The target was archease, a protein from Thermotoga. Its binding site combined a glutamate-rich helical surface with neighboring strands that carried hydrophobic and basic side chains.

Target sequence: MRKPIEHTADIAYEISGNSYEELLEEARNILLEEEGIVLDTEEKEKMYPLEETEDAFFDTVNDWILEISKGWAPWRIKREGNELKVTFRKIRKKEGTEIKALTYHLLKFERDGDVLKTKVVFDT

The binder was a nanobody, with this starting sequence: QVQLVESGGGVVQPGRSLRLSCAASGFTVSTANIGWYRQAPGKQRELVARISVQFGGKNYADSVKGRFTISRDNSKNTMYLQMNSLKPEDTAVYYCAAIAVDPEGILELHWGQGTQVTVSS

The predicted pose of the binder on its target:
Amino acid sequence: MRKPIEHTADIAYEISGNSYEELLEEARNILLEEEGIVLDTEEKEKMYPLEETEDAFFDTVNDWILEISKGWAPWRIKREGNELKVTFRKIRKKEGTEIKALTYHLLKFERDGDVLKTKVVFDT
Amino acid sequence: QVQLVESGGGVVQPGRSLRLSCAASGFTVSTANIGWYRQAPGKQRELVARISVQFGGKNYADSVKGRFTISRDNSKNTMYLQMNSLKPEDTAVYYCAAIAVDPEGILELHWGQGTQVTVSS
Repeated sequence: MRKPIEHTADIAYEISGNSYEELLEEARNILLEEEGIVLDTEEKEKMYPLEETEDAFFDTVNDWILEISKGWAPWRIKREGNELKVTFRKIRKKEGTEIKALTYHLLKFERDGDVLKTKVVFDT
Repeated sequence: QVQLVESGGGVVQPGRSLRLSCAASGFTVSTANIGWYRQAPGKQRELVARISVQFGGKNYADSVKGRFTISRDNSKNTMYLQMNSLKPEDTAVYYCAAIAVDPEGILELHWGQGTQVTVSS
């Protein structure tokens, strides 16, 4: 017997950049675009470790997802010493699909020349 | 307020090139995430190429990698998509898009009206 429907509540992308920060910026872009987020002018900041690993990426992006559930979305990412400073903006509204988590599925940094890349799989 | 106007679409033969332009007003292209999306008949809109605001990283859909190039000209407040080696599969309406701060300080995604690209013999 064949199961006719494969339902995953997942969305997947391959993201790439020349640095860890560029991968983080692409993850931010996915969150803003998929959730249809409109940002207001109020800002706050959080600091994240500048540890260029899959684990740190996973933790950072999932903290961003948590912050979105609290009404704050990441906008600006800046290297400050040994840390990343992320400026959040208050969410005015969300019009798209809620992203609930980044998973470890297929999350592996690969370098091809100067290009750093990974697949990212989000639960929705 | 914020406006994006695409141009440069048309009908071309396979293997030829087109350059799409997107003129922006109401924001500065160097301060925005900018990208090109396309939608073929009966399909969902898909990302083609993006320049990310902070670090200038360029990302391409696998289907266009090596053939398409995204760029911007800050002096003209315009972004471009150079499309080389066009294939029938590239036939779609192409939209430029930006995540930009409008004059009232609100940050949101803006879309252009779209420009048709048709690749056929």

All structures, and all judgments of whether binding rose, fell or held, were computed rather than measured. Residues were numbered sequentially along each chain, not by an antibody scheme. Each step made one substitution in the current lead, the best design up to that point.

For the G57I variant, predicted binding to the target deteriorated. Glycine at this CDR2 position had only grazed target E22, and with isoleucine the complex could not be modelled reliably. A bulky, branched side chain may have been hard to accommodate there.

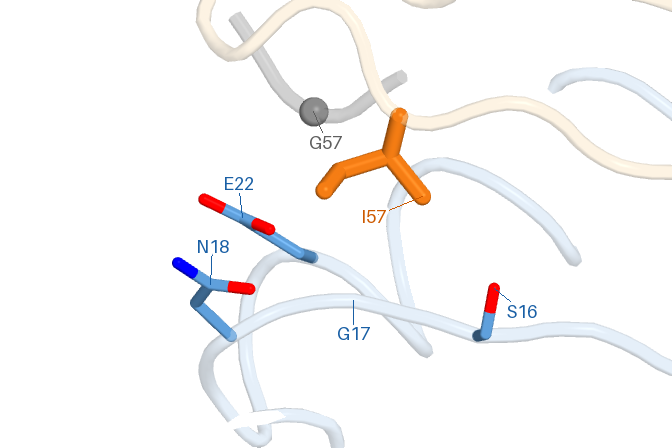
G57I is shown near target S16, G17, N18 and E22, with the old residue in gray, the new one in orange and target residues in blue. Here and below, any dashes link polar atoms that lie close in one sampled model; the text follows the consensus of the predictions, so the two can differ.

Judged against the current lead, F55R conferred diminished predicted binding. The CDR2 phenylalanine had rested against target E21, E22, E25 and I77, with a backbone hydrogen bond to E25. Arginine might seem suited to such acidic neighbors, but it gave no dependable binding geometry, suggesting that aromatic packing mattered more here than charge.

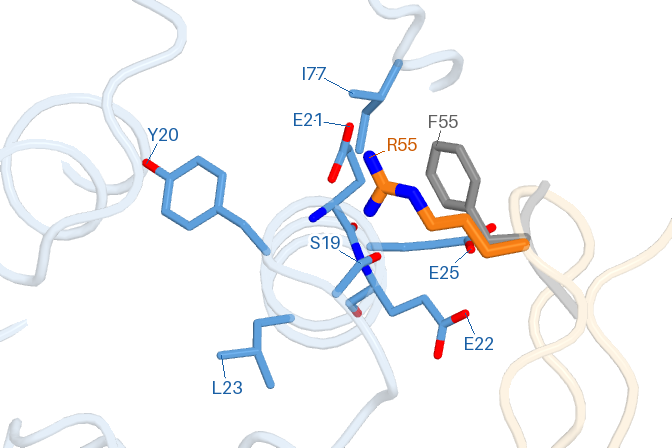
F55R is laid onto the earlier design's pose beside target E21, E22, E25 and I77.

The binder with S52V was a weaker predicted hit than the current lead. In CDR2, serine had touched target E25 and hydrogen-bonded to E26 and N29. Valine has no hydroxyl to make such bonds, which may explain why the variant's placement became uncertain.

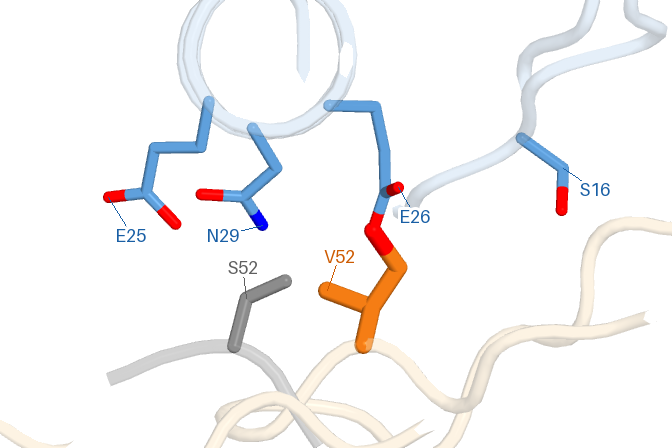
S52V is shown with target E25, E26 and N29.

With L107V, predicted binding moved sharply upward, and the variant became the current lead. Leucine and valine at this CDR3 position both packed against target L39 and W75 and made a backbone-to-backbone hydrogen bond with L39. The contacts therefore did not explain the gain, although valine's preference for extended backbones may have favored that pairing.

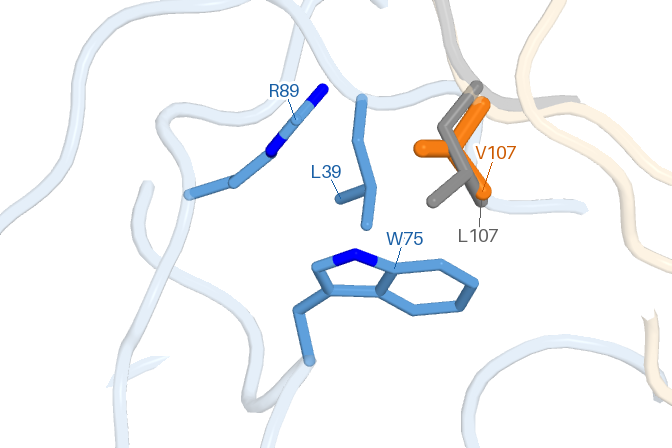
L107V is shown with target L39, W75 and R89.

The G105M variant's predicted affinity decreased greatly. The CDR3 glycine had hydrogen-bonded through its backbone to target R89, whereas the methionine variant could not be positioned with confidence. Glycine can adopt backbone angles that other residues resist, and the loop may have needed that freedom.

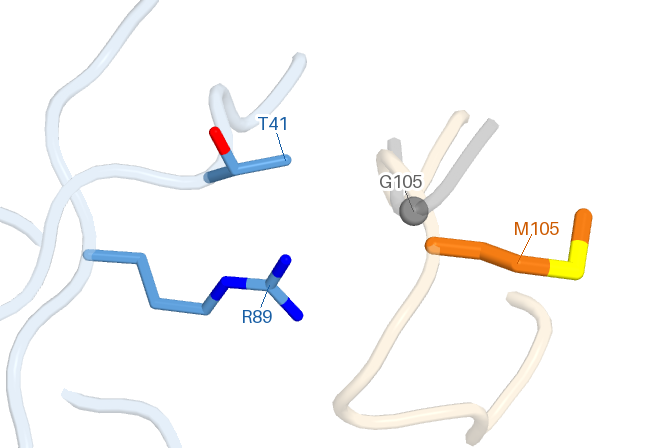
G105M is shown with target T41 and R89.

For the L109R variant, modelled binding deteriorated severely. This CDR3 leucine had made only glancing contact with target E33. Arginine offered a complementary charge, yet no reliable complex emerged, perhaps because the space could not accept a long, charged side chain.

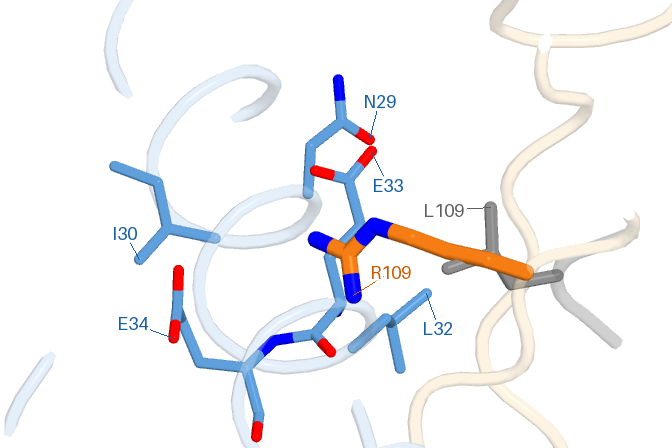
L109R is laid onto the earlier design's pose beside target N29, L32, E33 and E34.

Compared with the current lead, V101E conferred improved predicted binding and was carried forward with L107V. The CDR3 valine had lain against target W75, while glutamate formed salt bridges with target R76 and R89. Pairing with these basic residues was apparently worth more than the small hydrophobic contact.

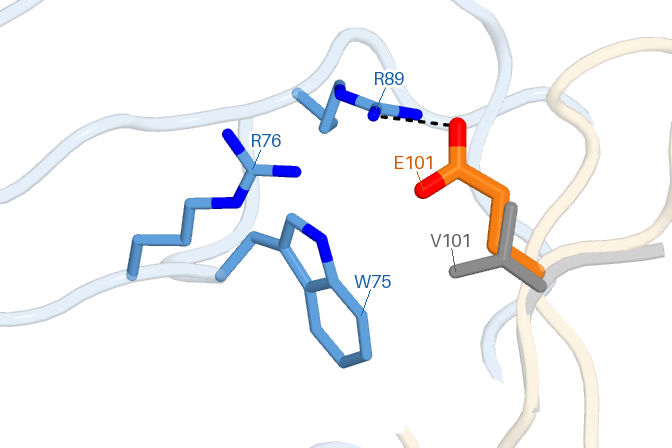
V101E is shown with target W75, R76 and R89.

The binder with G57S was a predicted hit comparable to the current lead, which kept its glycine. Serine turned a marginal contact with target E22 into a hydrogen bond. Elsewhere, binder N33 and V53 lost hydrogen bonds to target N29 and E25, respectively, and binder Q54 lost its packing against target I77. The gain and losses may have cancelled.

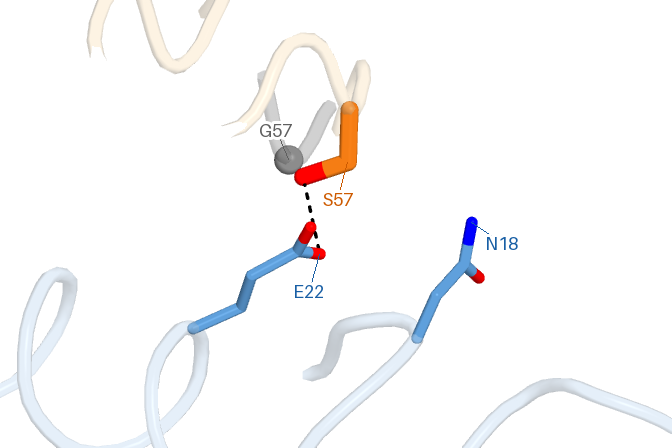
G57S is shown with target N18 and E22.

With L109A, the direction of predicted binding was upward, and the substitution joined the current lead. Leucine had by then no persistent target contact, whereas alanine sat against target E33. The binder's framework also gained contacts: Y37 packed against target Y13, Q44 hydrogen-bonded to the backbone of target D10, and R45 formed a salt bridge with target E34. In exchange, binder N33 lost its hydrogen bonds to target R28 and N29, and binder S52 its packing against target E25. The smaller side chain may have let the framework settle closer.

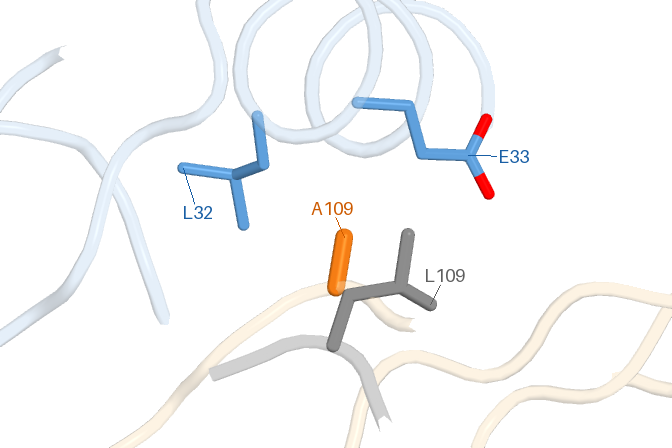
L109A is shown with target L32 and E33.

The A97Y variant's computed affinity decreased. Alanine at the base of CDR3 had scarcely reached target E33. Tyrosine both packed against it and hydrogen-bonded to it, but the binder shifted. Binder N33 and S52 recovered the contacts lost in the previous step, while binder Y37 lost its packing against target Y13 and E33, and binder Q44 its bond to target D10. The large ring seemed to gain local contacts at the framework's expense.

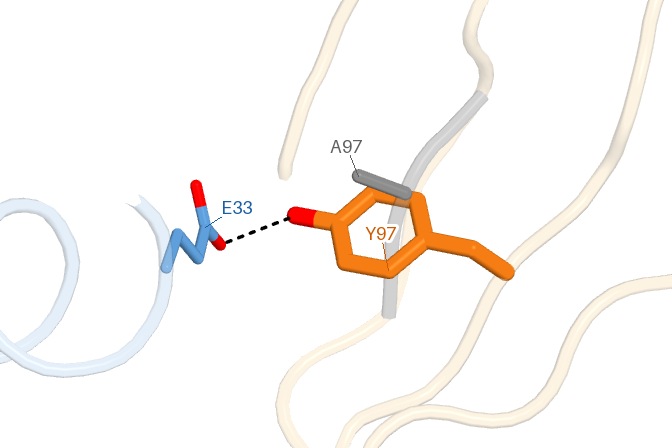
A97Y is shown with target E33.

For the A109V variant, predicted binding persisted about unchanged, so alanine stayed. Valine extended the packing from target E33 to L32, and binder S52 gained contacts with target E25, E26 and N29. However, the framework contacts that had arrived with L109A disappeared, suggesting an even trade between two parts of the interface.

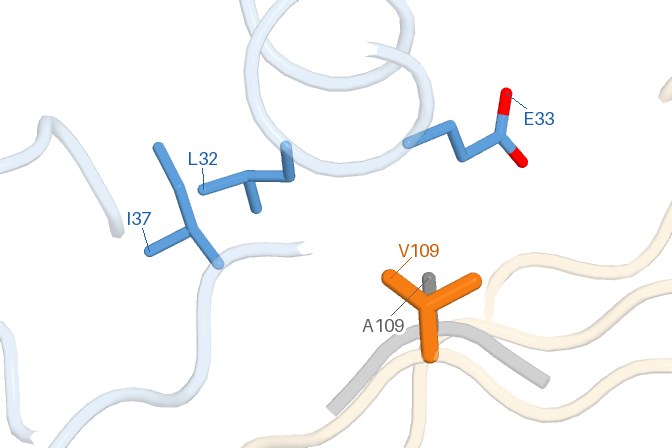
A109V is shown with target L32, E33 and I37.

Judged against the current lead, G105E conferred diminished modelled binding. The backbone hydrogen bond to target R89 survived, but glutamate added no salt bridge, and binder L47 lost its packing against target E26. As with methionine, the cost may have come from restricting the loop's backbone.

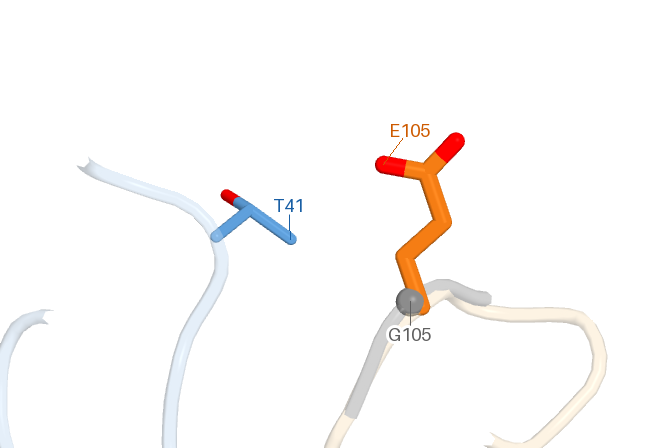
G105E is shown with target T41.

The binder with S52D was predicted to be a weaker hit than the current lead, in which serine hydrogen-bonded to target E25. Aspartate formed a salt bridge with target R28 but placed its negative charge beside E25 and E26, and binder L47 again lost contact with target E26. Repulsion probably outweighed the new ion pair.

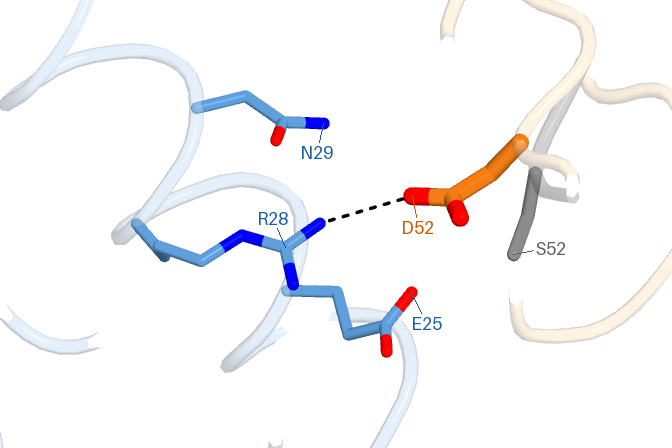
S52D is shown with target E25, R28 and N29.

With I99N, predicted binding moved steeply downward. The CDR3 isoleucine had nestled among target N29, L32, E33 and W75, and asparagine retained only the W75 contact. The framework's links to target Y13, D10 and E34 were also lost. A polar amide was presumably a poor replacement for a hydrophobic anchor between the target's helix and strand.

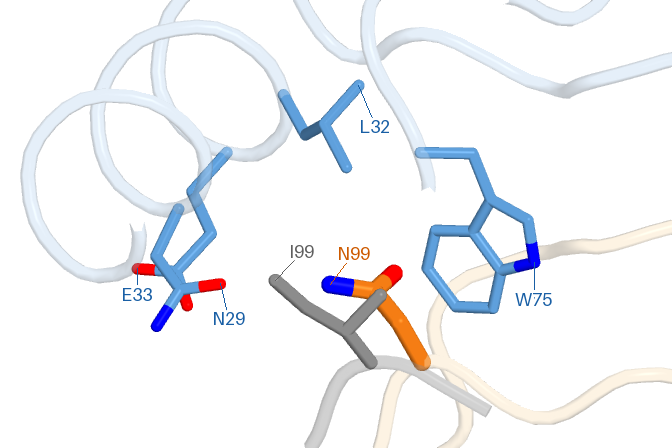
I99N is shown with target N29, L32, E33 and W75.

The G56N variant's predicted affinity was roughly maintained, and the current lead stood. Neither glycine nor asparagine at this CDR2 position made lasting contact with the target, which was consistent with the neutral result.

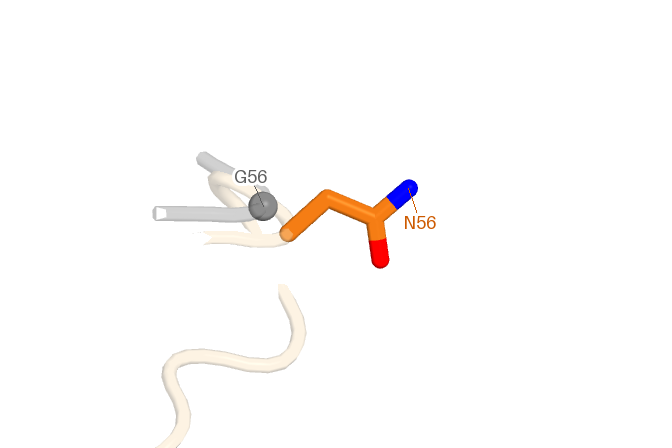
G56N is shown with no target residue close enough to be drawn.

For the G105D variant, computed binding deteriorated greatly. Aspartate preserved the backbone hydrogen bond to target R89, but binder Q44 lost its bond to target D10, and binder D62 its backbone bond to target E14. Every replacement tried at position 105 had fared worse, supporting a conformational role for glycine, although the local contacts did not explain why aspartate cost more than glutamate.

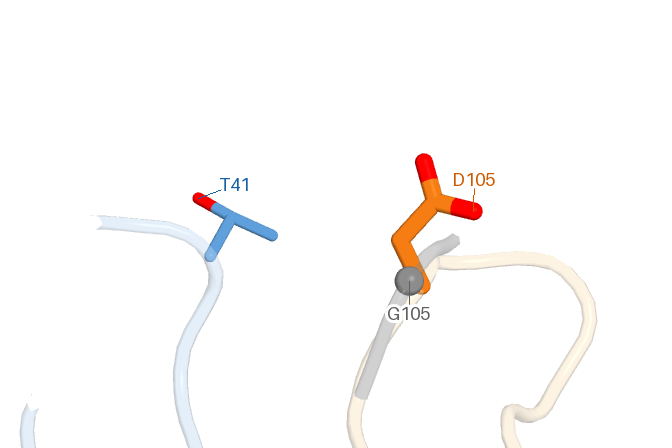
G105D is shown with target T41.

The best design of the series was V101E+L107V+L109A, whose predicted binding ranked far above that of the start.

Final sequence: QVQLVESGGGVVQPGRSLRLSCAASGFTVSTANIGWYRQAPGKQRELVARISVQFGGKNYADSVKGRFTISRDNSKNTMYLQMNSLKPEDTAVYYCAAIAEDPEGIVEAHWGQGTQVTVSS

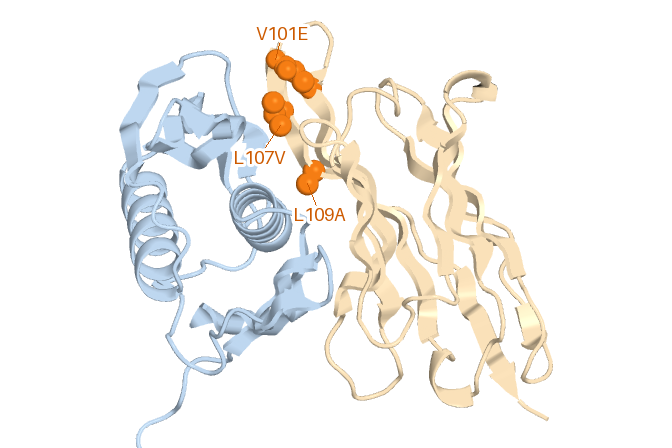
The final complex is shown with the target in pale blue, the binder in pale orange and the side chains of V101E+L107V+L109A as orange spheres.

Taken together, the predictions favored a CDR3 with hydrophobic I99 against target L32 and W75, V107 paired with target L39, and acidic E101 within reach of target R89. They also favored glycine at binder position 105, alanine or valine at 109, and alanine over tyrosine at 97. In CDR2, they preferred aromatic F55 and the small, neutral hydroxyl of S52 against the acidic helical surface, while position 56 tolerated asparagine and 57 tolerated serine. Salt bridges from binder R50 to target E26 and E33, and framework contacts including those of Y37, Q44 and R45, extended the modelled interface, although these positions were not varied.

The predictions disfavored bulky replacements at binder positions 57, 97 and 109, a polar amide at 99, valine or a negative charge at 52, and every side chain tried at 105. Opposite charge alone was not enough to satisfy this target: arginine at binder position 55 or 109 lowered predicted binding despite the glutamates nearby.